# Sequence edits to a minibinder against a YokE-like PH domain-containing protein

The target is a YokE-like PH domain-containing protein.

Target sequence: MPYSLQPEIQSSLAKIDFIQRYKALSEKFSHRENTLENYENEKVIAVFESLGYKARFMKKENFFIVGEVKNKDFYTFRFNISLKYGLVEFIWSARYNGEVRVGNSWDMFVKVLSNGSERLPAVCFHSYDELKEIMKIAFEMYEDFKRELIPIYS

Starting binder sequence: MIKRYPLALLDRRFKVRGWDLVDDLQHLKSEIYFALQQGATDEQLQDFVDQLDDLGEKIEAYEAEVRRRNGESN

This is the structural model for those sequences.
């Protein structure tokens, strides 16, 4: 099956240099030993909030909805984050006029943009301070991603 | 004198393998979601089932080895 995302999503990911930025995160934060496996949801939310992003935990599917931005009937952006065993799963979703335009993990973005030739190790964290370092970079990427898409979705 | 390989080093390498299996499972989950969004075929779904079975066998083998190293049966 050919790998594709919506055209504006692929273009925006390319414009923000997504693969190289994610690769840098993965190279810096992929050390597996002694990950923070027993994190507390409240402390994770505090990290997101200390960076300026509102967050809530979705118990049923065990993930955080972070930094939601809505413009009524035009668009909704969400940064969904799942943590398991100290590994970070990054998921971006975007809707335009009620239609889902993207709802995929970063590793699938890599797969699409590399035509299946690359896969990056999952990012992991060993402390709440390290999670904050990771998320500061990830939120910068998220802001750049939104900046590319908002004019298209307005 | 060091009588054998340091146990802490062996434990660390073995633990790293466990985390790599979790990473593989999360990746496969992501592939399944992506395929469903694209309109997955019956053939693709069967291939995912086969990959899940294979990964499940690797996870079971890992857990059995953990129990064996801890002196547990089953």
């Amino acid at each position: 099956m050919p790998y594709s995302l919506q055209p504006e999503i692929q273009s925006s990911l390319a414009k923000i240099d997504f693969i190289q930025r994610y690769k840098a995160l993965s190279e810096k934060f992929s050390h597996r030993e002694n990950t923070l496996e027993n994190y507390e949801n409240e402390k994770v939310i505090a990290v997101f909030e200390s960076l300026g992003y509102k967050a809530r935990f979705m118990k049923k599917e065990n993930f955080f909805i972070v930094g939601e931005v809505k413009n009524k009937d035009f668009y909704t952006f969400r940064f969904n984050i799942s943590l398991k065993y100290g590994l970070v799963e990054f998921i971006w979703s975007a809707r335009y006029n009620g239609e889902v335009r993207v709802g995929n993990s970063w590793d699938m973005f890599v797969k699409v943009l590399s035509n299946g030739s690359e896969r990056l190790p999952a990012v992991c964290f060993h402390s709440y301070d390290e999670l904050k370092e990771i998320m500061k970079i990830a939120f910068e990427m998220y802001e750049d991603f939104k900046r590319e898409l908002i004019p298209i979705y307005s | 004198m060091i009588k054998r390989y340091p146990l802490a080093l062996l434990d660390r390498r073995f633990k790293v393998r466990g985390w790599d299996l979790v990473d593989d499972l999360q990746h496969l989950k992501s592939e399944i979601y992506f395929a469903l969004q694209q309109g997955a075929t019956d053939e693709q779904l069967q291939d995912f089932v086969d990959q899940l079975d294979d990964l499940g066998e690797k996870i079971e083998a890992y857990e059995a080895e953990v129990r064996r190293r801890n002196g547990e049966s089953n």

All structures and binding effects described here are computed, not measured.

Trial 1. The edit p.Ser30Ala removes a hydroxyl from binder helix 2, where Ser30 hydrogen-bonds to target Glu89, Ser105 and Asp107 and rests against Met108. Modelling suggests poorer binding, so the starting design remains the baseline. The variant cannot be placed reliably on the target, probably because alanine cannot supply those hydrogen bonds.

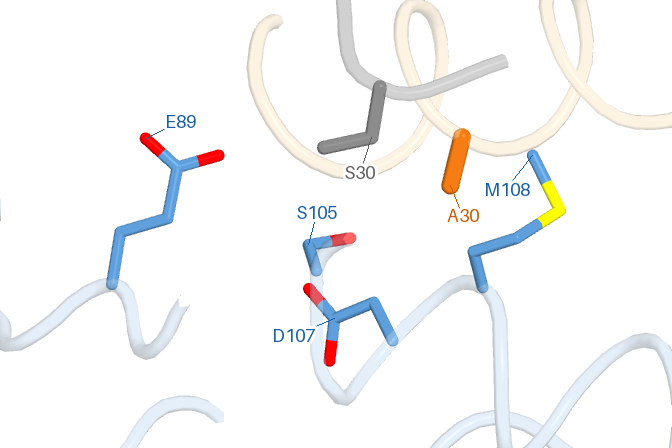
The p.Ser30Ala site with target Glu89, Ser105, Asp107 and Met108 (old side chain gray, new one orange, target residues blue). Here and below, any dashes link polar atoms that lie close in one sampled model; a bond that most other predictions lack is treated as absent in the text.

Trial 2. The edit p.Gln38Arg replaces a helix 2 glutamine that only grazes target Ser4. Predicted affinity worsens, and the edit is dropped. No dependable complex emerges, and the glutamine's marginal contact does not explain the loss.

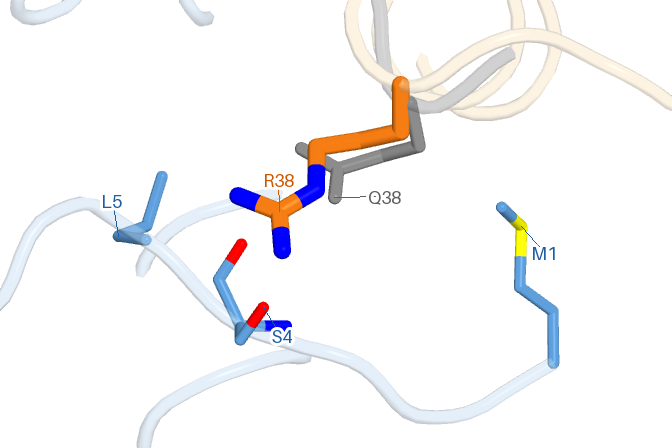
The p.Gln38Arg variant laid onto the baseline pose, with target Met1, Ser4 and Leu5.

Trial 3. The edits are p.Arg12Asn + p.Asp23Gln + p.Glu31His. Binder Arg12 forms a salt bridge with target Glu33, Asp23 with target Arg32 and Arg119, and Glu31 with target Lys111. Given these edits, the binder is expected to bind worse, and the baseline stands. Its placement becomes uncertain, plausibly because largely neutral side chains give up the charge pairing.

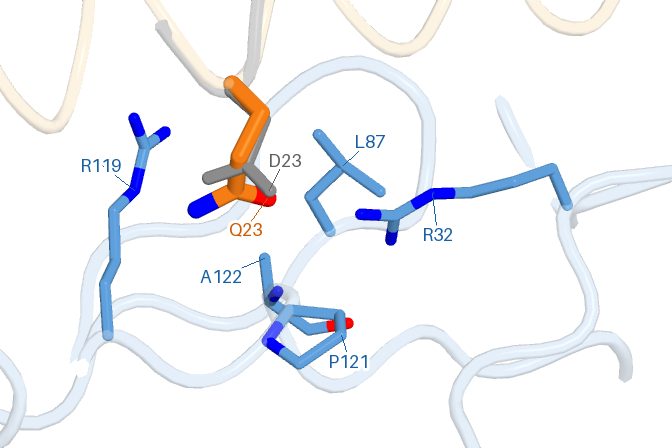
The p.Asp23Gln site laid onto the baseline pose, with target Arg32, Arg119 and Ala122.

Trial 4. In p.Met1Gly + p.Gln26Arg + p.His27Tyr, the original Met1 has no stable contact, Gln26 brushes target Lys84 and Glu89, and His27 hydrogen-bonds to target Asp107 and lies against Arg119. The predicted consequence for complex formation is a gain, and all three edits enter the baseline. Arg26 lies along target Leu87 and Glu89 and hydrogen-bonds to the Val88 backbone. Tyr27 packs against target Asp107 and Arg119 without the hydrogen bond, and Gly1 stays free. Arginine's reach may outweigh contacts lost at binder positions 19, 22 and 23, although its contribution is not isolated.

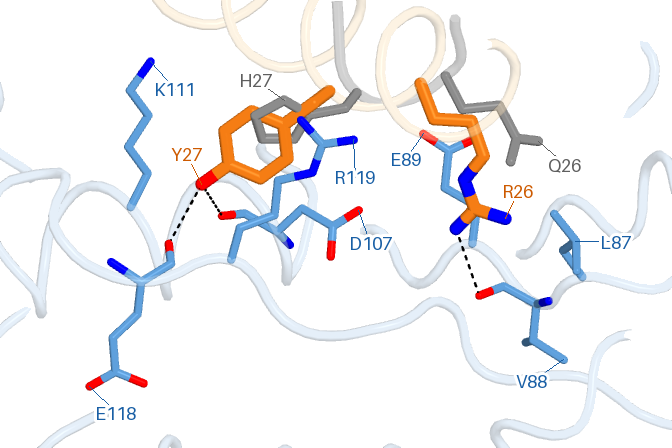
The p.Gln26Arg + p.His27Tyr sites with target Leu87, Val88, Glu89, Asp107 and Arg119.

Trial 5. The edits are p.Asp23Trp + p.Tyr27Asp + p.Phe34Leu. Binder Asp23 pairs with target Arg32, Tyr27 meets target Asp107 and Arg119, and Phe34 nestles among target Tyr3, Asn104, Met108 and Val112. Under these edits, predicted affinity falls sharply, and none is kept. No reliable binding mode is found. Losing a salt bridge and two packed rings, or placing an acid beside target Asp107, could each contribute.

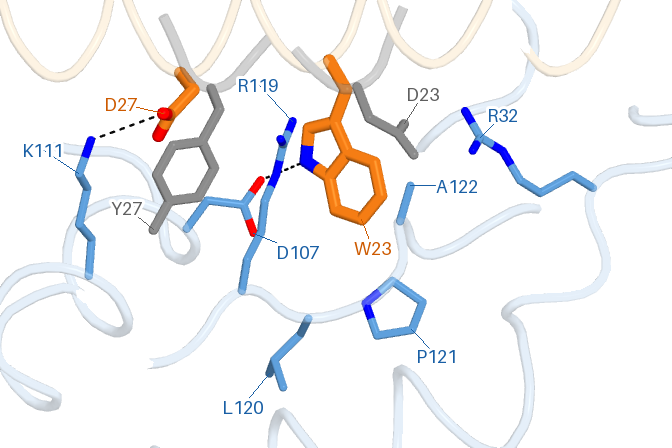
The p.Asp23Trp + p.Tyr27Asp sites with target Arg32, Asp107 and Arg119.

Trial 6. The edits are p.Lys15Arg + p.Val22Leu + p.Asp23Gly + p.Gln37Glu. Binder Lys15 and Asp23 pair with target Glu33 and Arg32, respectively, Val22 touches target Tyr85, and Gln37 hydrogen-bonds to target Gly103 and Asn104. Modelling suggests much poorer binding with no clear docking geometry, so the baseline stays. Glycine removes a charge and may loosen helix 2, while glutamate lacks the hydrogen-bond donor of glutamine.

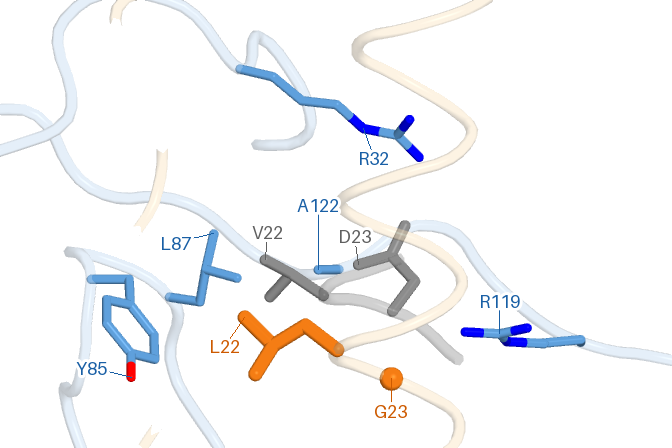
The p.Val22Leu + p.Asp23Gly sites with target Arg32, Tyr85 and Leu87.

Trial 7. The edit p.Gln37Arg alone replaces the amide that hydrogen-bonds to target Asn104 and the Gly103 backbone. Computed affinity worsens greatly, and Gln37 is retained. The complex is too uncertain to assign new contacts, but a long, charged side chain probably cannot reproduce the amide's close fit against this target strand.

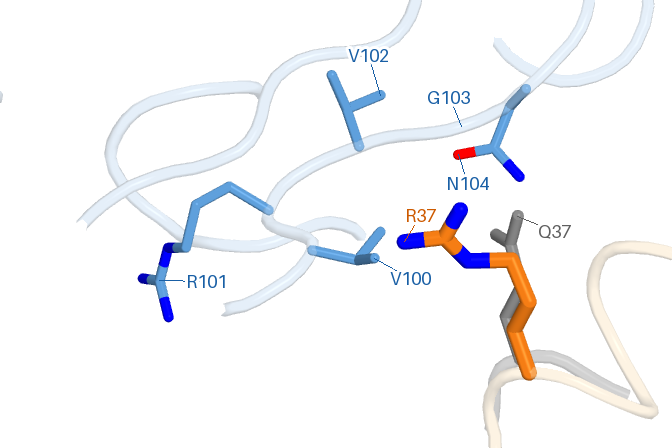
The p.Gln37Arg variant laid onto the baseline pose, with target Arg101, Gly103 and Asn104.

Trial 8. The edits p.Lys15Ala + p.Asp20Asn + p.Lys29Gln neutralize three binder charges. Lys15 pairs with target Glu33 and Lys29 with target Glu89, while Asp20 only skims target Arg119. With these edits, the binder is expected to bind far worse, and they are discarded. It finds no well-defined position, and the two lost lysine salt bridges are a plausible cause.

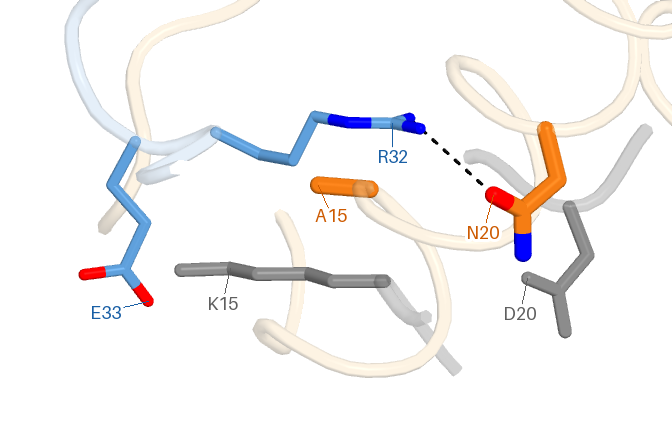
The p.Lys15Ala + p.Asp20Asn sites with target Arg32 and Glu33.

Trial 9. The edits are p.Asp23Ser + p.Tyr27Phe + p.Phe34Ser + p.Gln37Ala. In order, the old residues engage target Arg32, the Asp107/Arg119 surface, the patch around Met108, and Gly103/Asn104. The modelled consequence for complex formation is a large loss, leaving the baseline unchanged. New contacts cannot be assigned. The small side chains at 23, 34 and 37 likely strip helix 2 of both polar anchors and packing, though the four effects cannot be separated.

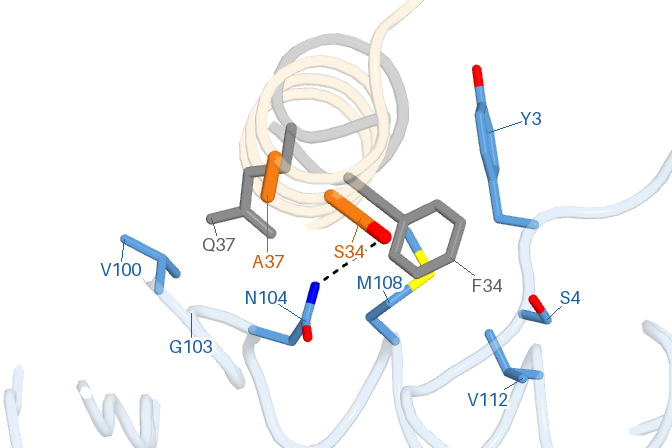
The p.Phe34Ser + p.Gln37Ala sites with target Tyr3, Gly103, Asn104, Met108 and Val112.

Trial 10. The edit p.Trp19Tyr changes a helix 2 ring that leans on target Arg32 and Glu33. Under this edit, predicted affinity goes up, and Tyr19 joins the baseline. It keeps the contact with target Arg32 and both touches and hydrogen-bonds to Glu37. Elsewhere, binder Gln38 gains a hydrogen bond to target Ser4, and Arg26 leaves target Leu87. A smaller, hydroxyl-tipped ring appears to suit this charged loop.

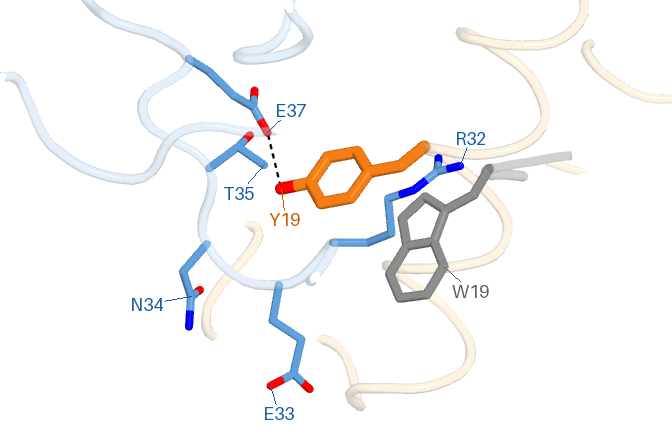
The p.Trp19Tyr site with target Arg32, Glu33 and Glu37.

Trial 11. The edits are p.Tyr19Lys + p.Asp20Tyr + p.Val22Pro + p.Asp23Val. Binder Tyr19 contacts target Arg32 and Glu37, Val22 touches target Tyr85, and Asp20 and Asp23 pair with target Arg32 and Arg119, respectively. Modelling suggests far poorer binding, and the set is dropped. No credible complex forms, possibly because proline distorts helix 2 while both target arginines lose acidic partners.

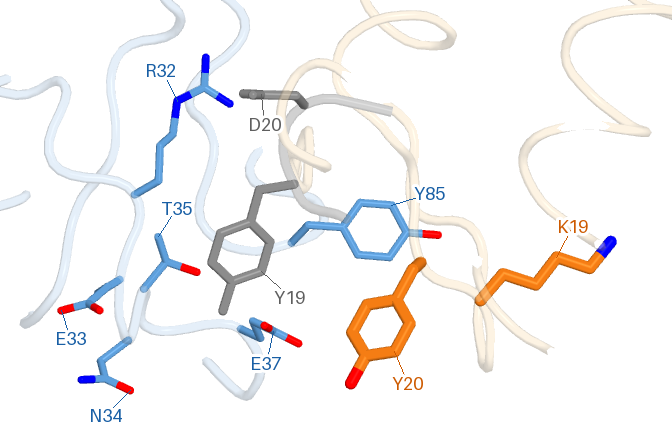
The p.Tyr19Lys + p.Asp20Tyr sites laid onto the baseline pose, with target Arg32, Glu37 and Tyr85.

Trial 12. In p.Arg13Ala + p.Phe14Tyr + p.Tyr27Phe + p.Gly56Ala, the only old residue in steady contact is Tyr27, against target Asp107, Met108 and Arg119. Predicted affinity improves, and all four edits are carried forward. The binder shifts: Tyr14 meets target Glu37 and Tyr85, Phe27 lies against target Asp107, Lys111 and Arg119, and neither alanine makes lasting contact. Binder Leu10 and Asp11 now reach target Tyr85, and Asp11 also pairs with target Lys84. This broader engagement of helix 1 may outweigh the loss of binder Arg12's packing, Tyr19's hydrogen bond and Asp20's salt bridge, but no single edit can be credited.

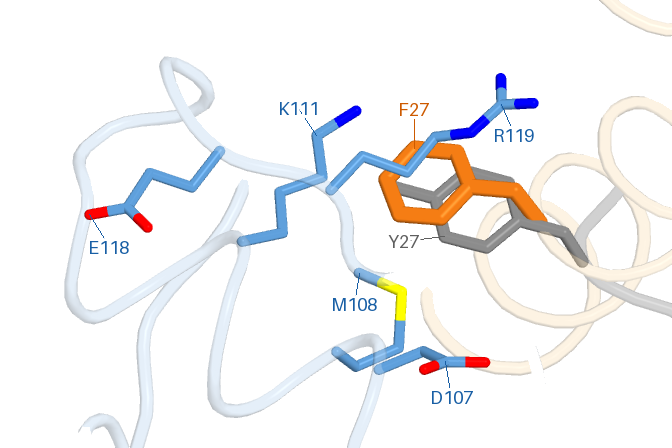
The p.Tyr27Phe site with target Asp107, Met108, Lys111 and Arg119.

Trial 13. The edits are p.Asp11Tyr + p.Asp23Trp + p.Gln38Tyr + p.Phe48Val. Binder Asp11 engages target Lys84 and Tyr85, Asp23 pairs with target Arg32, and Gln38 and Phe48 sit at the fringe near target Tyr3. Given these edits, the binder is predicted to bind much worse, and the baseline holds. Its orientation is unresolved. Bulky rings in place of two salt-bridging aspartates offer a likely explanation.

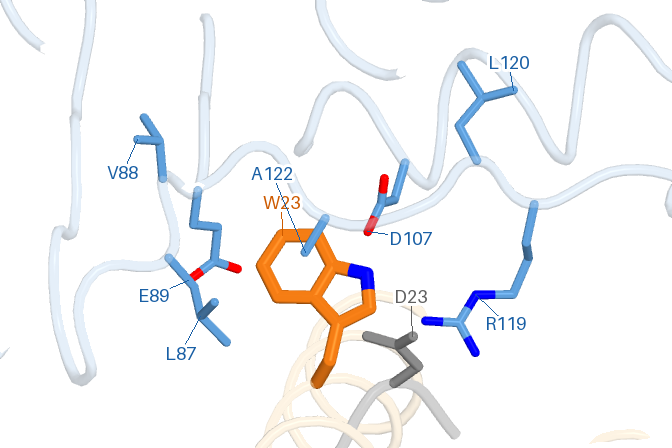
The p.Asp23Trp site with target Leu87, Arg119, Leu120 and Ala122.

Trial 14. In p.Arg26Leu + p.Glu31Leu, the outgoing Arg26 touches target Leu87 and hydrogen-bonds to the Val88 backbone, while Glu31 touches target Met108 and pairs with Lys111. The computed consequence for complex formation is little or no difference, and the edits are not adopted. Leu26 makes only glancing contact, but Leu31 packs against target Tyr3, Met108 and Lys111, and binder Ser30 gains a hydrogen bond to target Asp107. These additions may offset the lost polar interactions.

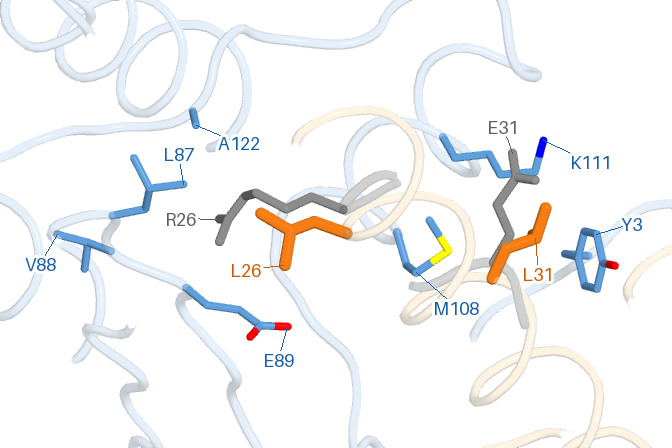
The p.Arg26Leu + p.Glu31Leu sites with target Tyr3, Leu87, Val88, Met108 and Lys111.

Trial 15. The edits are p.Arg17Met + p.Phe27Leu + p.Gln38Lys. Binder loop residue Arg17 pairs with target Glu37, Phe27 rests on target Asp107, Lys111 and Arg119, and Gln38 grazes target Tyr3 and Ser4. Under these edits, predicted affinity drops steeply, and none is retained. Met17 has no stable partner, Leu27 exchanges target Arg119 for Met108, and Lys38 scarcely reaches the target. Binder Phe34 also loses target Met108 and Val112, so both the missing salt bridge and poorer aromatic packing may be responsible.

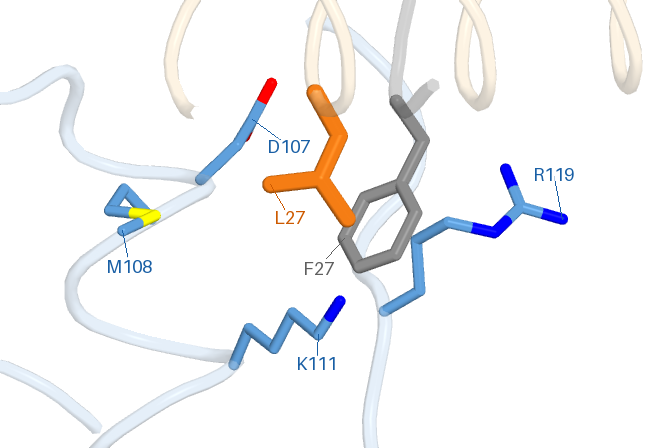
The p.Phe27Leu site with target Asp107, Met108, Lys111 and Arg119.

Trial 16. In p.Leu10Met + p.Gln38Arg, the old Leu10 lies against target Tyr85, and Gln38 lightly touches target Tyr3 and Ser4. Modelling suggests better binding, and both edits are kept. Met10 preserves the contact with target Tyr85, and Arg38 hydrogen-bonds to the target Ser4 backbone. Binder Arg17 and Arg26 gain salt bridges to target Glu33 and Asp107, respectively. Because p.Gln38Arg alone is unfavorable in trial 2, any benefit from it may depend on the shifted pose, the intervening edits or Met10.

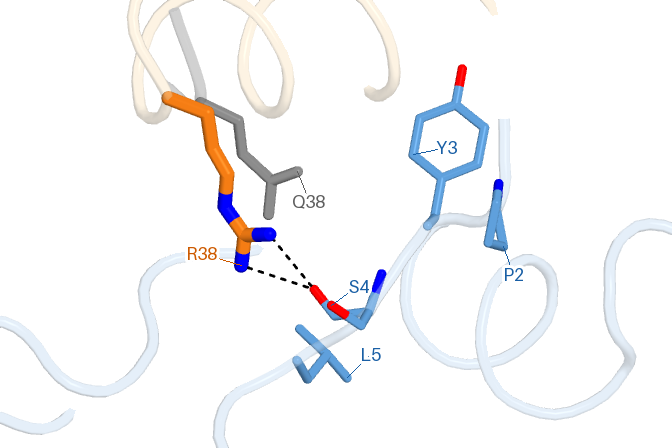
The p.Gln38Arg site with target Pro2, Tyr3, Ser4 and Leu5.

The trial 16 design is the best overall, with a confidently modelled interface and far better predicted binding than the start.

Final binder sequence: GIKRYPLALMDRAYKVRGYDLVDDLRFLKSEIYFALQRGATDEQLQDFVDQLDDLAEKIEAYEAEVRRRNGESN

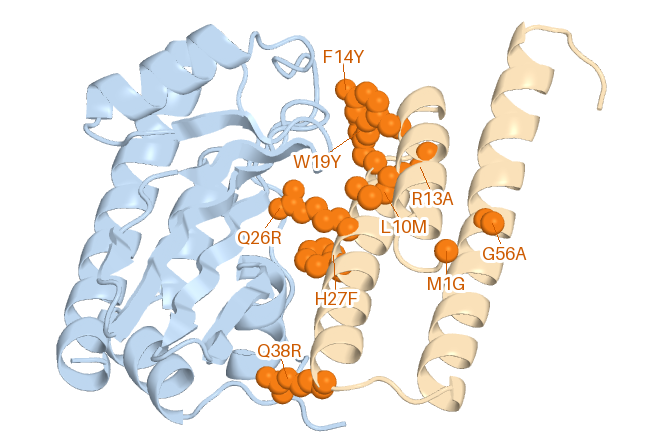
The whole final complex, with the target pale blue, the binder pale orange and side chains that differ from the start as orange spheres.

Against this target, the predictions favor a helix 2 face that combines matched charges, compact polar groups and aromatic rings. Single edits support a hydroxyl at binder position 30 near target Ser105, an amide at 37 against target Gly103 and Asn104, and tyrosine over tryptophan at 19 beside target Arg32. Combined edits give less direct support for acids at 11 and 23 facing target Lys84 and Arg32, bases at 17 and 29 facing target Glu33 and Glu89, a ring at 27 against target Asp107 and Arg119, and another at 34 against target Tyr3 and Met108. The favored designs also bring helix 1 onto target Tyr85 through a hydrophobic residue at 10 and tyrosine at 14. Positions 26 and 31 tolerate leucine as a pair, and arginine at 38 appears to depend on context. The predictions disfavor alanine at 30, arginine at 37, and combinations that remove the rings at 27 or 34, neutralize the charge pairs above, or put glycine or proline into helix 2. Every variant lacking binder Asp23 fares worse in the models, though always alongside other edits.